The target is Enhancer of rudimentary homolog from Parachela, and the sequence shown may be one domain of it. The site poses a mixed chemical problem. Helices offer a greasy surface of leucine, valine and tyrosine, but arginines and glutamates border it, and a polar loop with serine, threonine and exposed backbone lies alongside. A binder has to bury oil, answer charge and satisfy hydrogen bonds, all within one small footprint.

The binder is a nanobody, which meets the target mainly through three loops, CDR1 to CDR3. Every structure and every outcome here is computed, scored by a model's view of the interface, and none is measured. Residues are numbered sequentially along each chain, not by an antibody scheme.

Target sequence: MAHTILLLQTTANPASRTYCDYETEDECLEGICRIFELNLRKSMPGEGSITYDIRDLYDFIDRLEDISIMVSQEPKGSPLYLPRGKQFIKEAIYELLLRVRNKQ

Starting nanobody, the first baseline: EVKLVESGGGLVQPGGSLRLSCAASGSVGIILNMGWYRQTPGKQRDLVADIRIFGSPNYGDSVKGRFTISRDNTKNTVYLQMNSLKPEDTAVYYCYGSFLDGSRYWGQGTQVTVSS

A model of the two together, with the target as the first chain:
């Protein structure tokens, strides 16, 4: 279980910088999906369920001014964190979605 | 191809409860969102509740506090627990699902009737 810090800048405006921390990498990746879904809700003011495909999620990540996650490498004793960028995040989210399906 | 099958509808007295189920079968991929819409004669389908793969449940205003949606990923099934039912809840309830590949499916509907 790896403590993970999300660093996010949604637009070129520095005031859009934010961070969140999560107990695990998976929780952080789920959080990114929730941020995307909130963004999608705002752009679709009609009623009804949010729908999207994986390309919509990847496009959202690509449009962000910046995003990275800092993943703890040593849950005991060492404060070492590895930074991960857009490509890693996209692949990790896809793998997380596959794991949810395969829990059957 | 995916098929959504509803069950659990029926006739119930005001104040009663029903539990609806909807199971996805066939070439089921990754289900992003599942939920329920309802339709009364002469009106459009209204969202009752949905639940996203990583998000919180979402409810229509008229059912908040009375209905609870839940999801069992091991069975590709969504449930709607309907408590404190009112005559106004009488409708055909349709299961709805959306998938990671962009596909969307509707069930055939199940009748819920709340009547004295």
């Amino acid at each position: 279980m790896a403590h993970t810090i999300l660093l996010l800048q949604t637009t070129a405006n520095p005031a859009s910088r934010t961070y969140c921390d999560y107990e695990t990498e998976d929780e952080c990746l789920e959080g990114i999906c929730r941020i995307f879904e909130l963004n999608l809700r705002k752009s679709m003011p009609g009623e009804g369920s949010i729908t999207y495909d994986i390309r919509d999620l990847y496009d959202f990540i690509d449009r962000l001014e910046d995003i990275s996650i800092m993943v703890s490498q040593e849950p005991k004793g060492s404060p070492l964190y590895l930074p991960r960028g857009k490509q890693f995040i996209k692949e990790a989210i896809y793998e997380l979605l596959l794991r949810v399906r395969n829990k059957q | 191809e995916v098929k959504l099958v509803e069950s659990g509808g029926g006739l119930v007295q005001p104040g009663g409860s029903l539990r609806l189920s909807c199971a996805a079968s066939g070439s089921v991929g990754i289900i992003l969102n599942m939920g329920w819409y309802r339709q009364t004669p002469g009106k459009q389908r209204d969202l009752v509740a949905d639940i996203r793969i990583f998000g919180s449940p979402n409810y229509g205003d008229s059912v908040k506090g009375r209905f609870t949606i839940s999801r069992d990923n091991t069975k590709n099934t969504v449930y709607l627990q309907m408590n404190s039912l009112k005559p106004e809840d009488t409708a055909v309830y349709y299961c709805y699902g959306s998938f990671l590949d962009g596909s969307r499916y509707w069930g055939q509907g199940t009748q819920v009737t709340v009547s004295s």

## Trial 1: R52->N + Y96->L

In the baseline, R52 in CDR2 packs against target E37 and forms a salt bridge with it, though target R41 is close by with the same charge. Y96 in CDR3 packs on S49 and T51 of the target loop. The R52->N + Y96->L mutation is predicted to compromise affinity for the target severely, so the baseline stands. The model finds no reliable placement for the mutant, so its new contacts can't be read. A likely factor is that asparagine has no charge with which to answer E37.

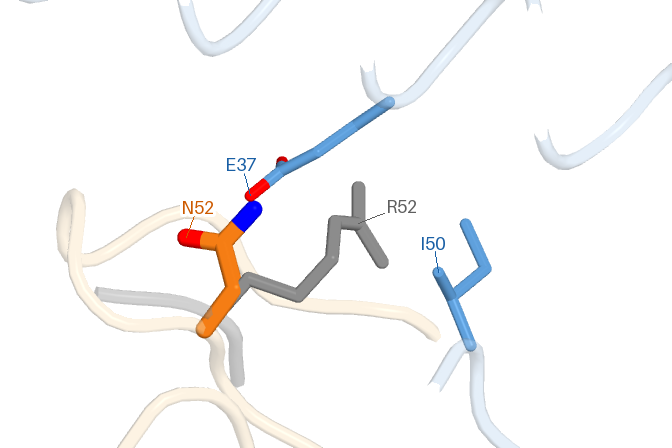
Close-up of R52->N, the mutant laid onto the baseline's pose, with the old side chain gray, the new one orange, and target residues E37 and I50 blue. Dashes in these pictures mark polar contacts in a single prediction; the discussion ignores those that don't recur across predictions.

## Trial 2: G29->Y + I30->M + L100->K

Two of these residues are greasy anchors: I30 (CDR1) packs on target L97, L98 and R101, and L100 (CDR3) packs on I54, Y94 and L97 while its backbone hydrogen-bonds to the backbone of I54. G29 only grazes R101. Relative to the baseline, the predicted affinity of this mutant is much lowered, and the baseline is kept. Again the pose is unreliable. Lysine probably pays a price for bringing charge into L100's greasy surroundings, but three changes came together.

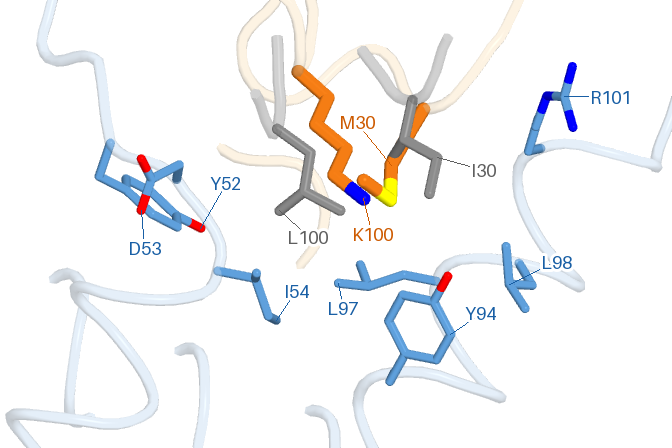
Close-up of L100->K and I30->M, with target residues Y52, D53, I54, Y94, L97, L98 and R101.

## Trial 3: R52->G + G55->S

R52 returns, with its salt bridge to target E37. Its CDR2 neighbor G55 has no lasting contact with the target. After these changes, the mutant is expected to hold on to the target more loosely than the baseline does, and the baseline is unchanged. No trustworthy pose emerges. Glycine has no side chain to offer E37, which plausibly accounts for much of the loss.

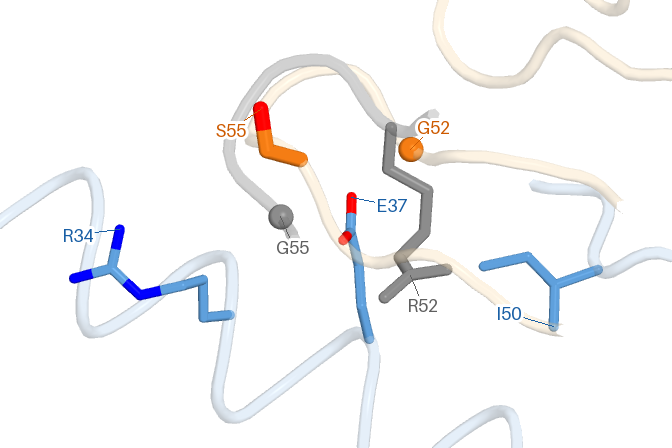
Close-up of R52->G and G55->S, with target residues R34, E37 and I50.

## Trial 4: D50->Y + I53->W + F54->Y

All three sit in CDR2. D50 hydrogen-bonds to target S49, I53 packs on L97 and V100, and F54 fills a pocket made by E30, C33, L96 and L97. This mutation is predicted to compromise affinity for the target badly, and the baseline remains. The modelled pose can't be trusted. One plausible reason is size: tyrosine and tryptophan are bulkier than the aspartate and isoleucine they replace.

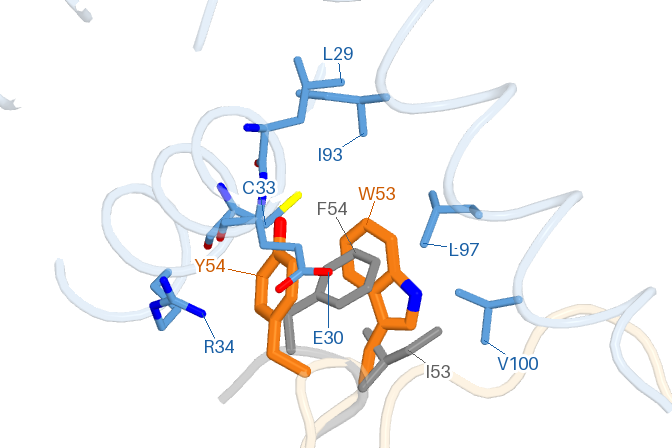
Close-up of F54->Y and I53->W, the mutant laid onto the baseline's pose, with target residues L29, E30, C33, R34, I93, L97 and V100.

## Trial 5: N33->K + G102->V

The side chain of N33 in CDR1 hydrogen-bonds to the backbone of target I50. G102 in CDR3 makes only slight contact with Y52 and D53. Consider the double mutant: relative to the baseline, its computed affinity is much lowered, and the baseline carries on. With no dependable pose, the cause stays open, though a long, charged lysine may simply fit poorly where a short, neutral asparagine sat.

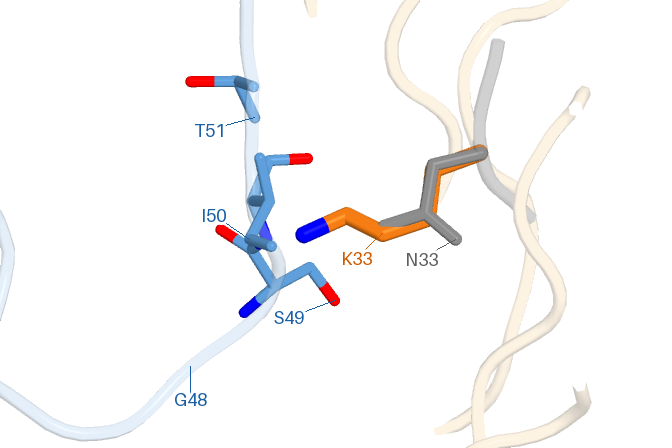
Close-up of N33->K, the mutant laid onto the baseline's pose, with target residues G48, S49, I50 and T51.

## Trial 6: F54->L + S56->D

F54 lies in the greasy pocket described above, and S56, also in CDR2, has no steady partner. After both changes, the mutant is predicted to hold on to the target more tightly than the baseline does, and it becomes the new baseline. L54 keeps all of F54's contacts, adds V100, and hydrogen-bonds to R34 through its own backbone. N73, in the framework, gains a hydrogen bond to the backbone of V100. D56 still touches nothing steadily. Leucine's compact, greasy shape probably suits this pocket.

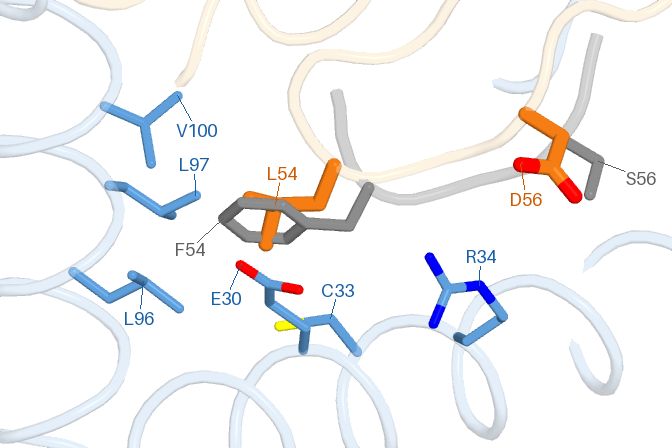
Close-up of F54->L and S56->D, with target residues E30, C33, R34, L96, L97 and V100.

## Trial 7: D50->N + L54->R + L100->P

The new L54 is tested at once, alongside D50, which hydrogen-bonds to target S49, and L100, which packs on I54 and Y94 and pairs with I54 through backbone. The triple mutation is predicted to compromise affinity for the target severely, and the baseline holds. The pose is not credible. Arginine probably suffers from placing its charge among C33, L96, L97 and V100, even with E30 nearby.

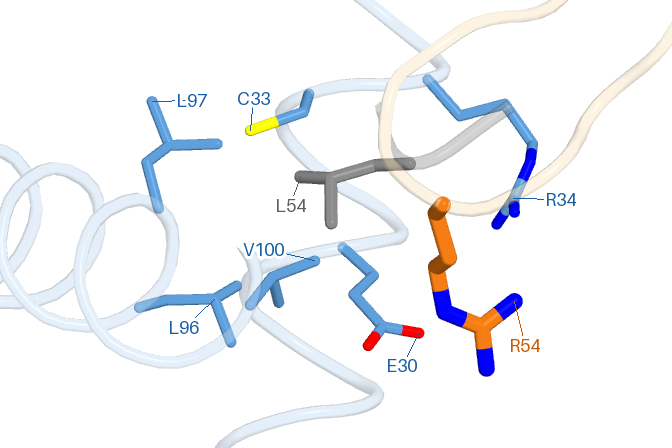
Close-up of L54->R, the mutant laid onto the baseline's pose, with target residues E30, C33, R34, L96, L97 and V100.

## Trial 8: L32->A + G102->S

L32 in CDR1 packs on target Y52, while G102 brushes Y52 and D53. Relative to the baseline, this mutant's predicted affinity is much lowered, and the baseline stays. The model can't place it with confidence. Alanine is perhaps too short to keep L32's contact with Y52.

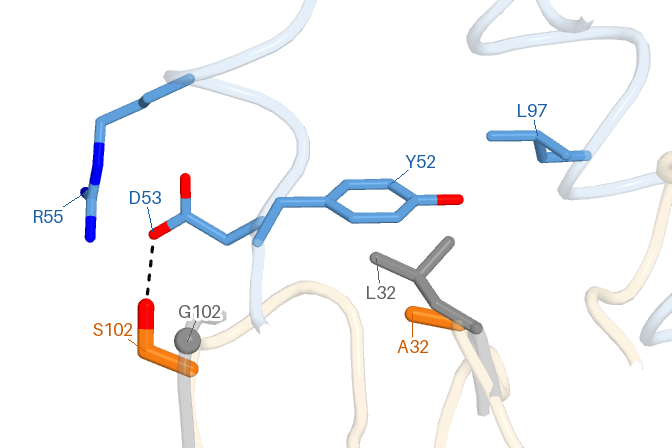
Close-up of G102->S and L32->A, with target residues Y52, D53, R55 and L97.

## Trial 9: G55->R + P57->T + S98->G

G55 barely meets target R34, P57 has no steady contact, and S98 in CDR3 packs on T51. After these changes, the mutant is modelled as holding on to the target more tightly than the baseline does, and it is the new baseline. The R55 side chain hydrogen-bonds to the backbone of Q104, a contact glycine could not make, and this is the likeliest source of gain. T57 stays idle and G98 nearly loses T51. Around them, I30 now packs on Y94 and L32 on T51, while N33 trades its bond to the I50 backbone for one to T51.

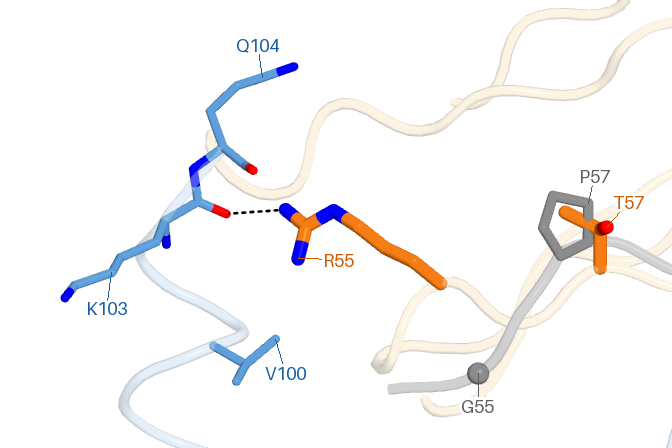
Close-up of G55->R and P57->T, the old binder laid onto the new pose, with target residues V100, K103 and Q104.

## Trial 10: L32->N + N33->L

These CDR1 neighbors in effect swap identities. L32 packs on target T51 and Y52, and N33 hydrogen-bonds to T51. The paired mutation is predicted to boost affinity for the target, and the mutant becomes the baseline. N32 both packs on Y52 and hydrogen-bonds to it, and L33 packs on S49. Nearby, Y96 packs on T51 and R104 hydrogen-bonds to it, although I53 gives up L97. Asparagine plausibly suits tyrosine's polar hydroxyl, but the pair was only tested together.

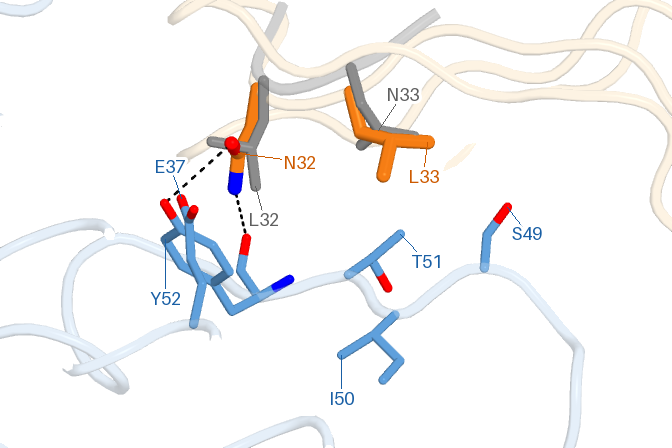
Close-up of L32->N and N33->L, with target residues E37, S49, I50, T51 and Y52.

## Trial 11: D56->R + L100->E + G102->L

D56 now has a job: a salt bridge with target R34, despite E37 nearby. L100 packs on I54, Y94 and L97, and G102 grazes D53. Relative to the baseline, this mutant's computed affinity is much lowered, and the baseline is retained. No pose is reliable. Arginine at 56 would likely repel R34 where aspartate attracts it.

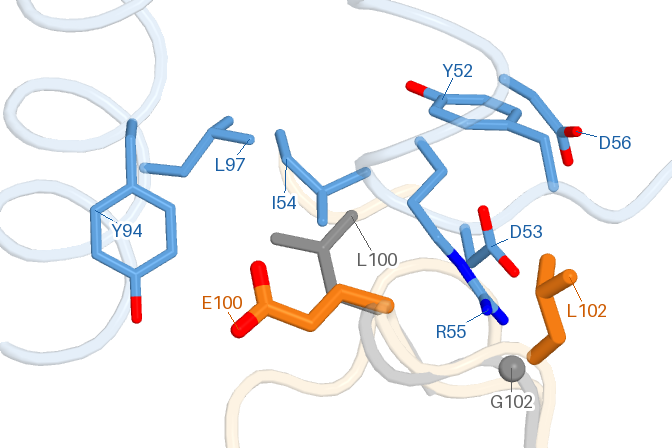
Close-up of L100->E and G102->L, the mutant laid onto the baseline's pose, with target residues Y52, D53, I54, R55, D56, Y94 and L97.

## Trial 12: I30->W + R52->H

I30 packs on target Y94, L97 and L98. R52 now adds a side-chain hydrogen bond to the I50 backbone to its salt bridge with E37. After both changes, the mutant is expected to hold on to the target far more loosely than the baseline does, which therefore stays. Its pose is uncertain. Histidine is shorter than arginine and mostly uncharged at neutral pH, so it probably answers E37 less well.

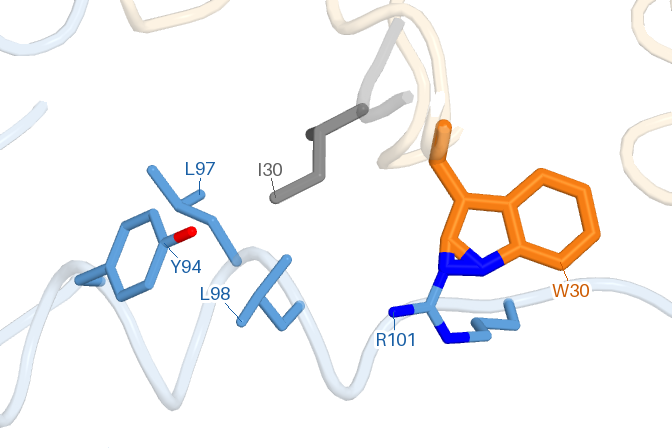
Close-up of I30->W, with target residues Y94, L97, L98 and R101.

## Trial 13: V28->I + L54->V + Y96->H

V28 in CDR1 scarcely meets target R101. L54 packs on E30, C33, L97 and V100, and Y96 on T51. This mutation is predicted to compromise affinity for the target severely, leaving the baseline in place. The pose is too doubtful to read. Valine is shorter than leucine and may fill the pocket less completely.

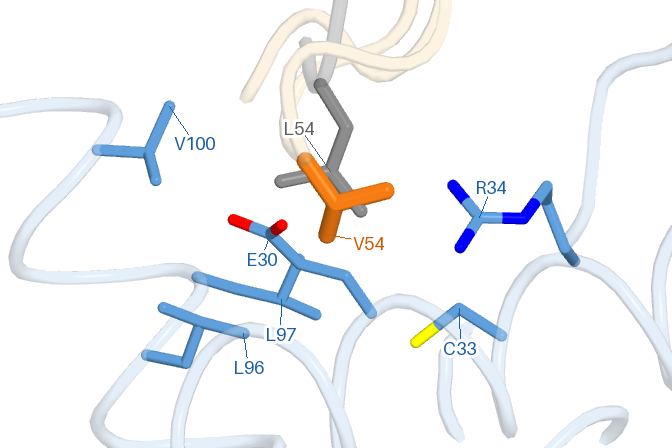
Close-up of L54->V, with target residues E30, C33, R34, L96, L97 and V100.

## Trial 14: R52->M + R55->G

Both CDR2 arginines go: R52 with its salt bridge to target E37, and R55 with its bond to the Q104 backbone. Relative to the baseline, this mutant's predicted affinity is lowered, and the baseline is kept. This time the contacts are readable. M52 still packs on E37 and reaches Y52, but G55 has no steady contact. The likely cost is the lost polar and charged bonding, which methionine's greasy contacts don't replace.

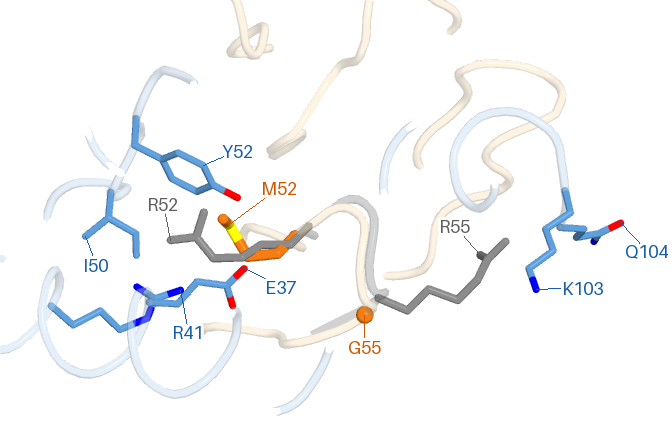
Close-up of R52->M and R55->G, with target residues E37, R41, I50, Y52, K103 and Q104.

## Trial 15: L33->K + R104->G

L33 packs on target S49, and R104 in CDR3 hydrogen-bonds to T51. After these changes, the mutant is modelled as holding on to the target far more loosely than the baseline does, and the baseline persists. No firm pose is found. Glycine certainly lacks a side chain to bond T51, which may explain part of the loss.

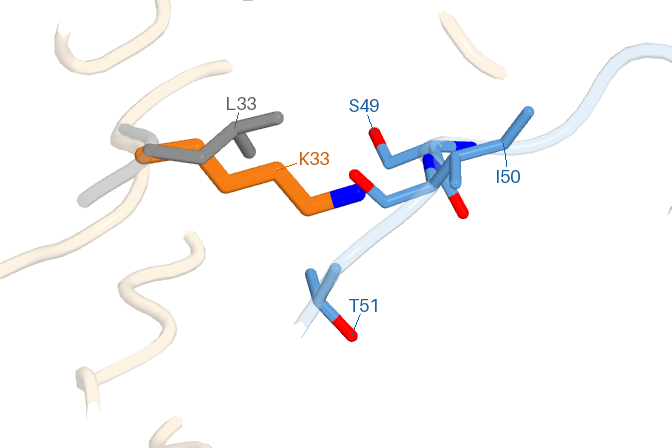
Close-up of L33->K, the mutant laid onto the baseline's pose, with target residues S49, I50 and T51.

## Trial 16: L33->A + Y96->S

L33 packs on target S49 and Y96 on T51. The double mutation is predicted to compromise affinity for the target severely, and the baseline survives. A33 only skims S49, I50 and T51, S96 has no steady contact, and R104 loses its bond to T51. New contacts from D50 to S49 and from N73 to the K103 backbone don't compensate. Both new side chains are probably too small to cover the loop.

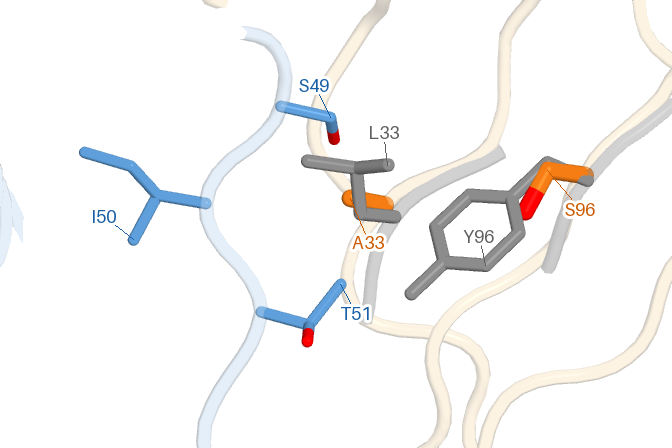
Close-up of L33->A and Y96->S, with target residues S49, I50 and T51.

## Trial 17: D50->R + R52->L + L54->T

D50 hydrogen-bonds to target S49, R52 pairs with E37, and L54 fills its pocket. Relative to the baseline, this mutant's predicted affinity is much lowered, and the baseline is unchanged. The binder sits in a different pose: R50 crowds the like-charged R101, L52 packs on L98 and R101, and T54 touches only Y94 and L97. Reversing the charge at 50 probably contributes, by setting arginine against arginine.

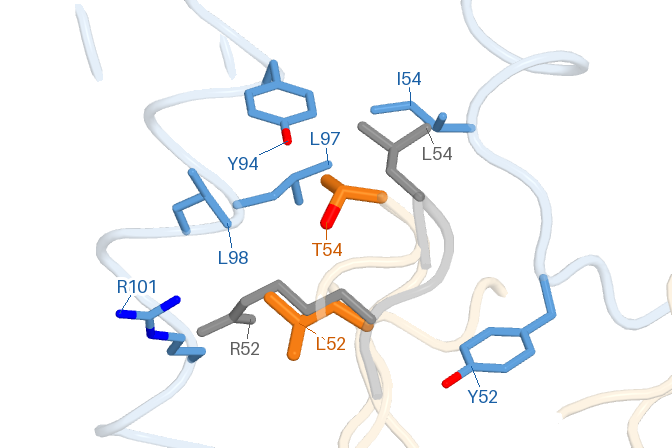
Close-up of L54->T and R52->L, the old binder laid onto the new pose, with target residues Y52, I54, Y94, L97, L98 and R101.

## Trial 18: N58->R + F99->V + R104->L

N58 (CDR2) grazes target R41, F99 (CDR3) grazes Y52 and D53, and R104 hydrogen-bonds to T51. After the three changes, the mutant is expected to hold on to the target far more loosely than the baseline does. R58 gains bonds to the backbone of E47 and G48, and V99 gains a backbone bond to T51. Yet L104 barely reaches S49, and Y37 and D50 both lose their bonds to S49. Leucine can't replace arginine's polar bond, but the contacts don't fully explain so large a drop.

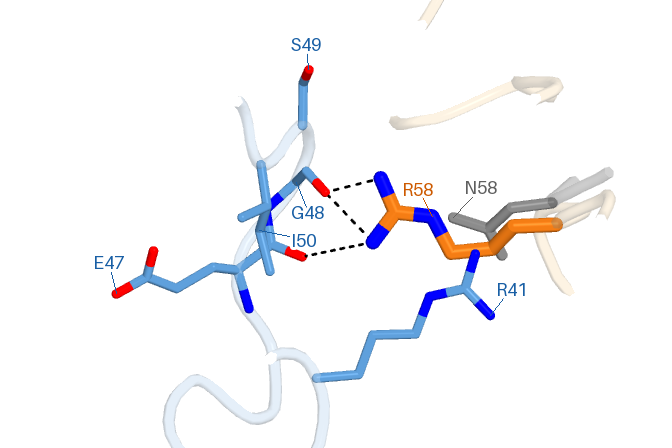
Close-up of N58->R, with target residues R41, E47, G48, S49 and I50.

## The final design

The baseline set in trial 10 is the overall best, with a predicted affinity far above the starting nanobody's.

Final sequence: EVKLVESGGGLVQPGGSLRLSCAASGSVGIINLMGWYRQTPGKQRDLVADIRILRDTNYGDSVKGRFTISRDNTKNTVYLQMNSLKPEDTAVYYCYGGFLDGSRYWGQGTQVTVSS

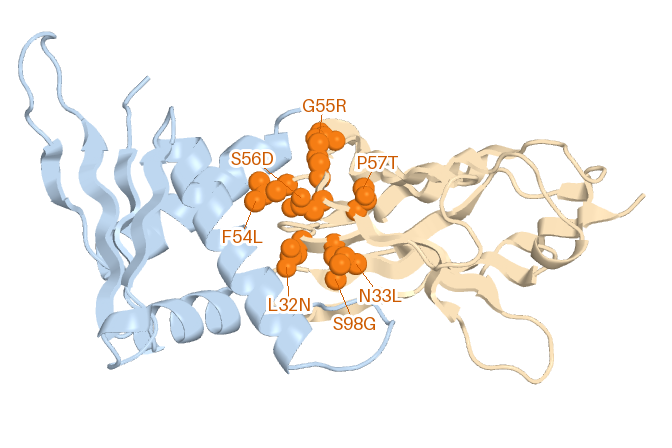
The whole final complex, target pale blue and binder pale orange, with the side chains that differ from the start as orange spheres.

## What this target wants from a binder

No trial changes a residue alone, so these lessons are what the predictions favor, not proof. At 54, they favor a compact greasy side chain: leucine does best, while tyrosine, arginine, valine and threonine all appear in losing mutants. Greasy residues at 30 and 100 also look worth keeping, and charge or proline at 100 worth avoiding.

Around the rim, charge should be matched. Arginine at 52 answers E37, and each of its five replacements is in a losing mutant. Aspartate at 56 pairs with R34, and arginine at 55 reaches the Q104 backbone. Against the polar loop, the predictions favor aspartate at 50, asparagine at 32, leucine at 33, tyrosine at 96 and arginine at 104. Lysine or alanine at 33 is best avoided, as is trimming 96 or 104.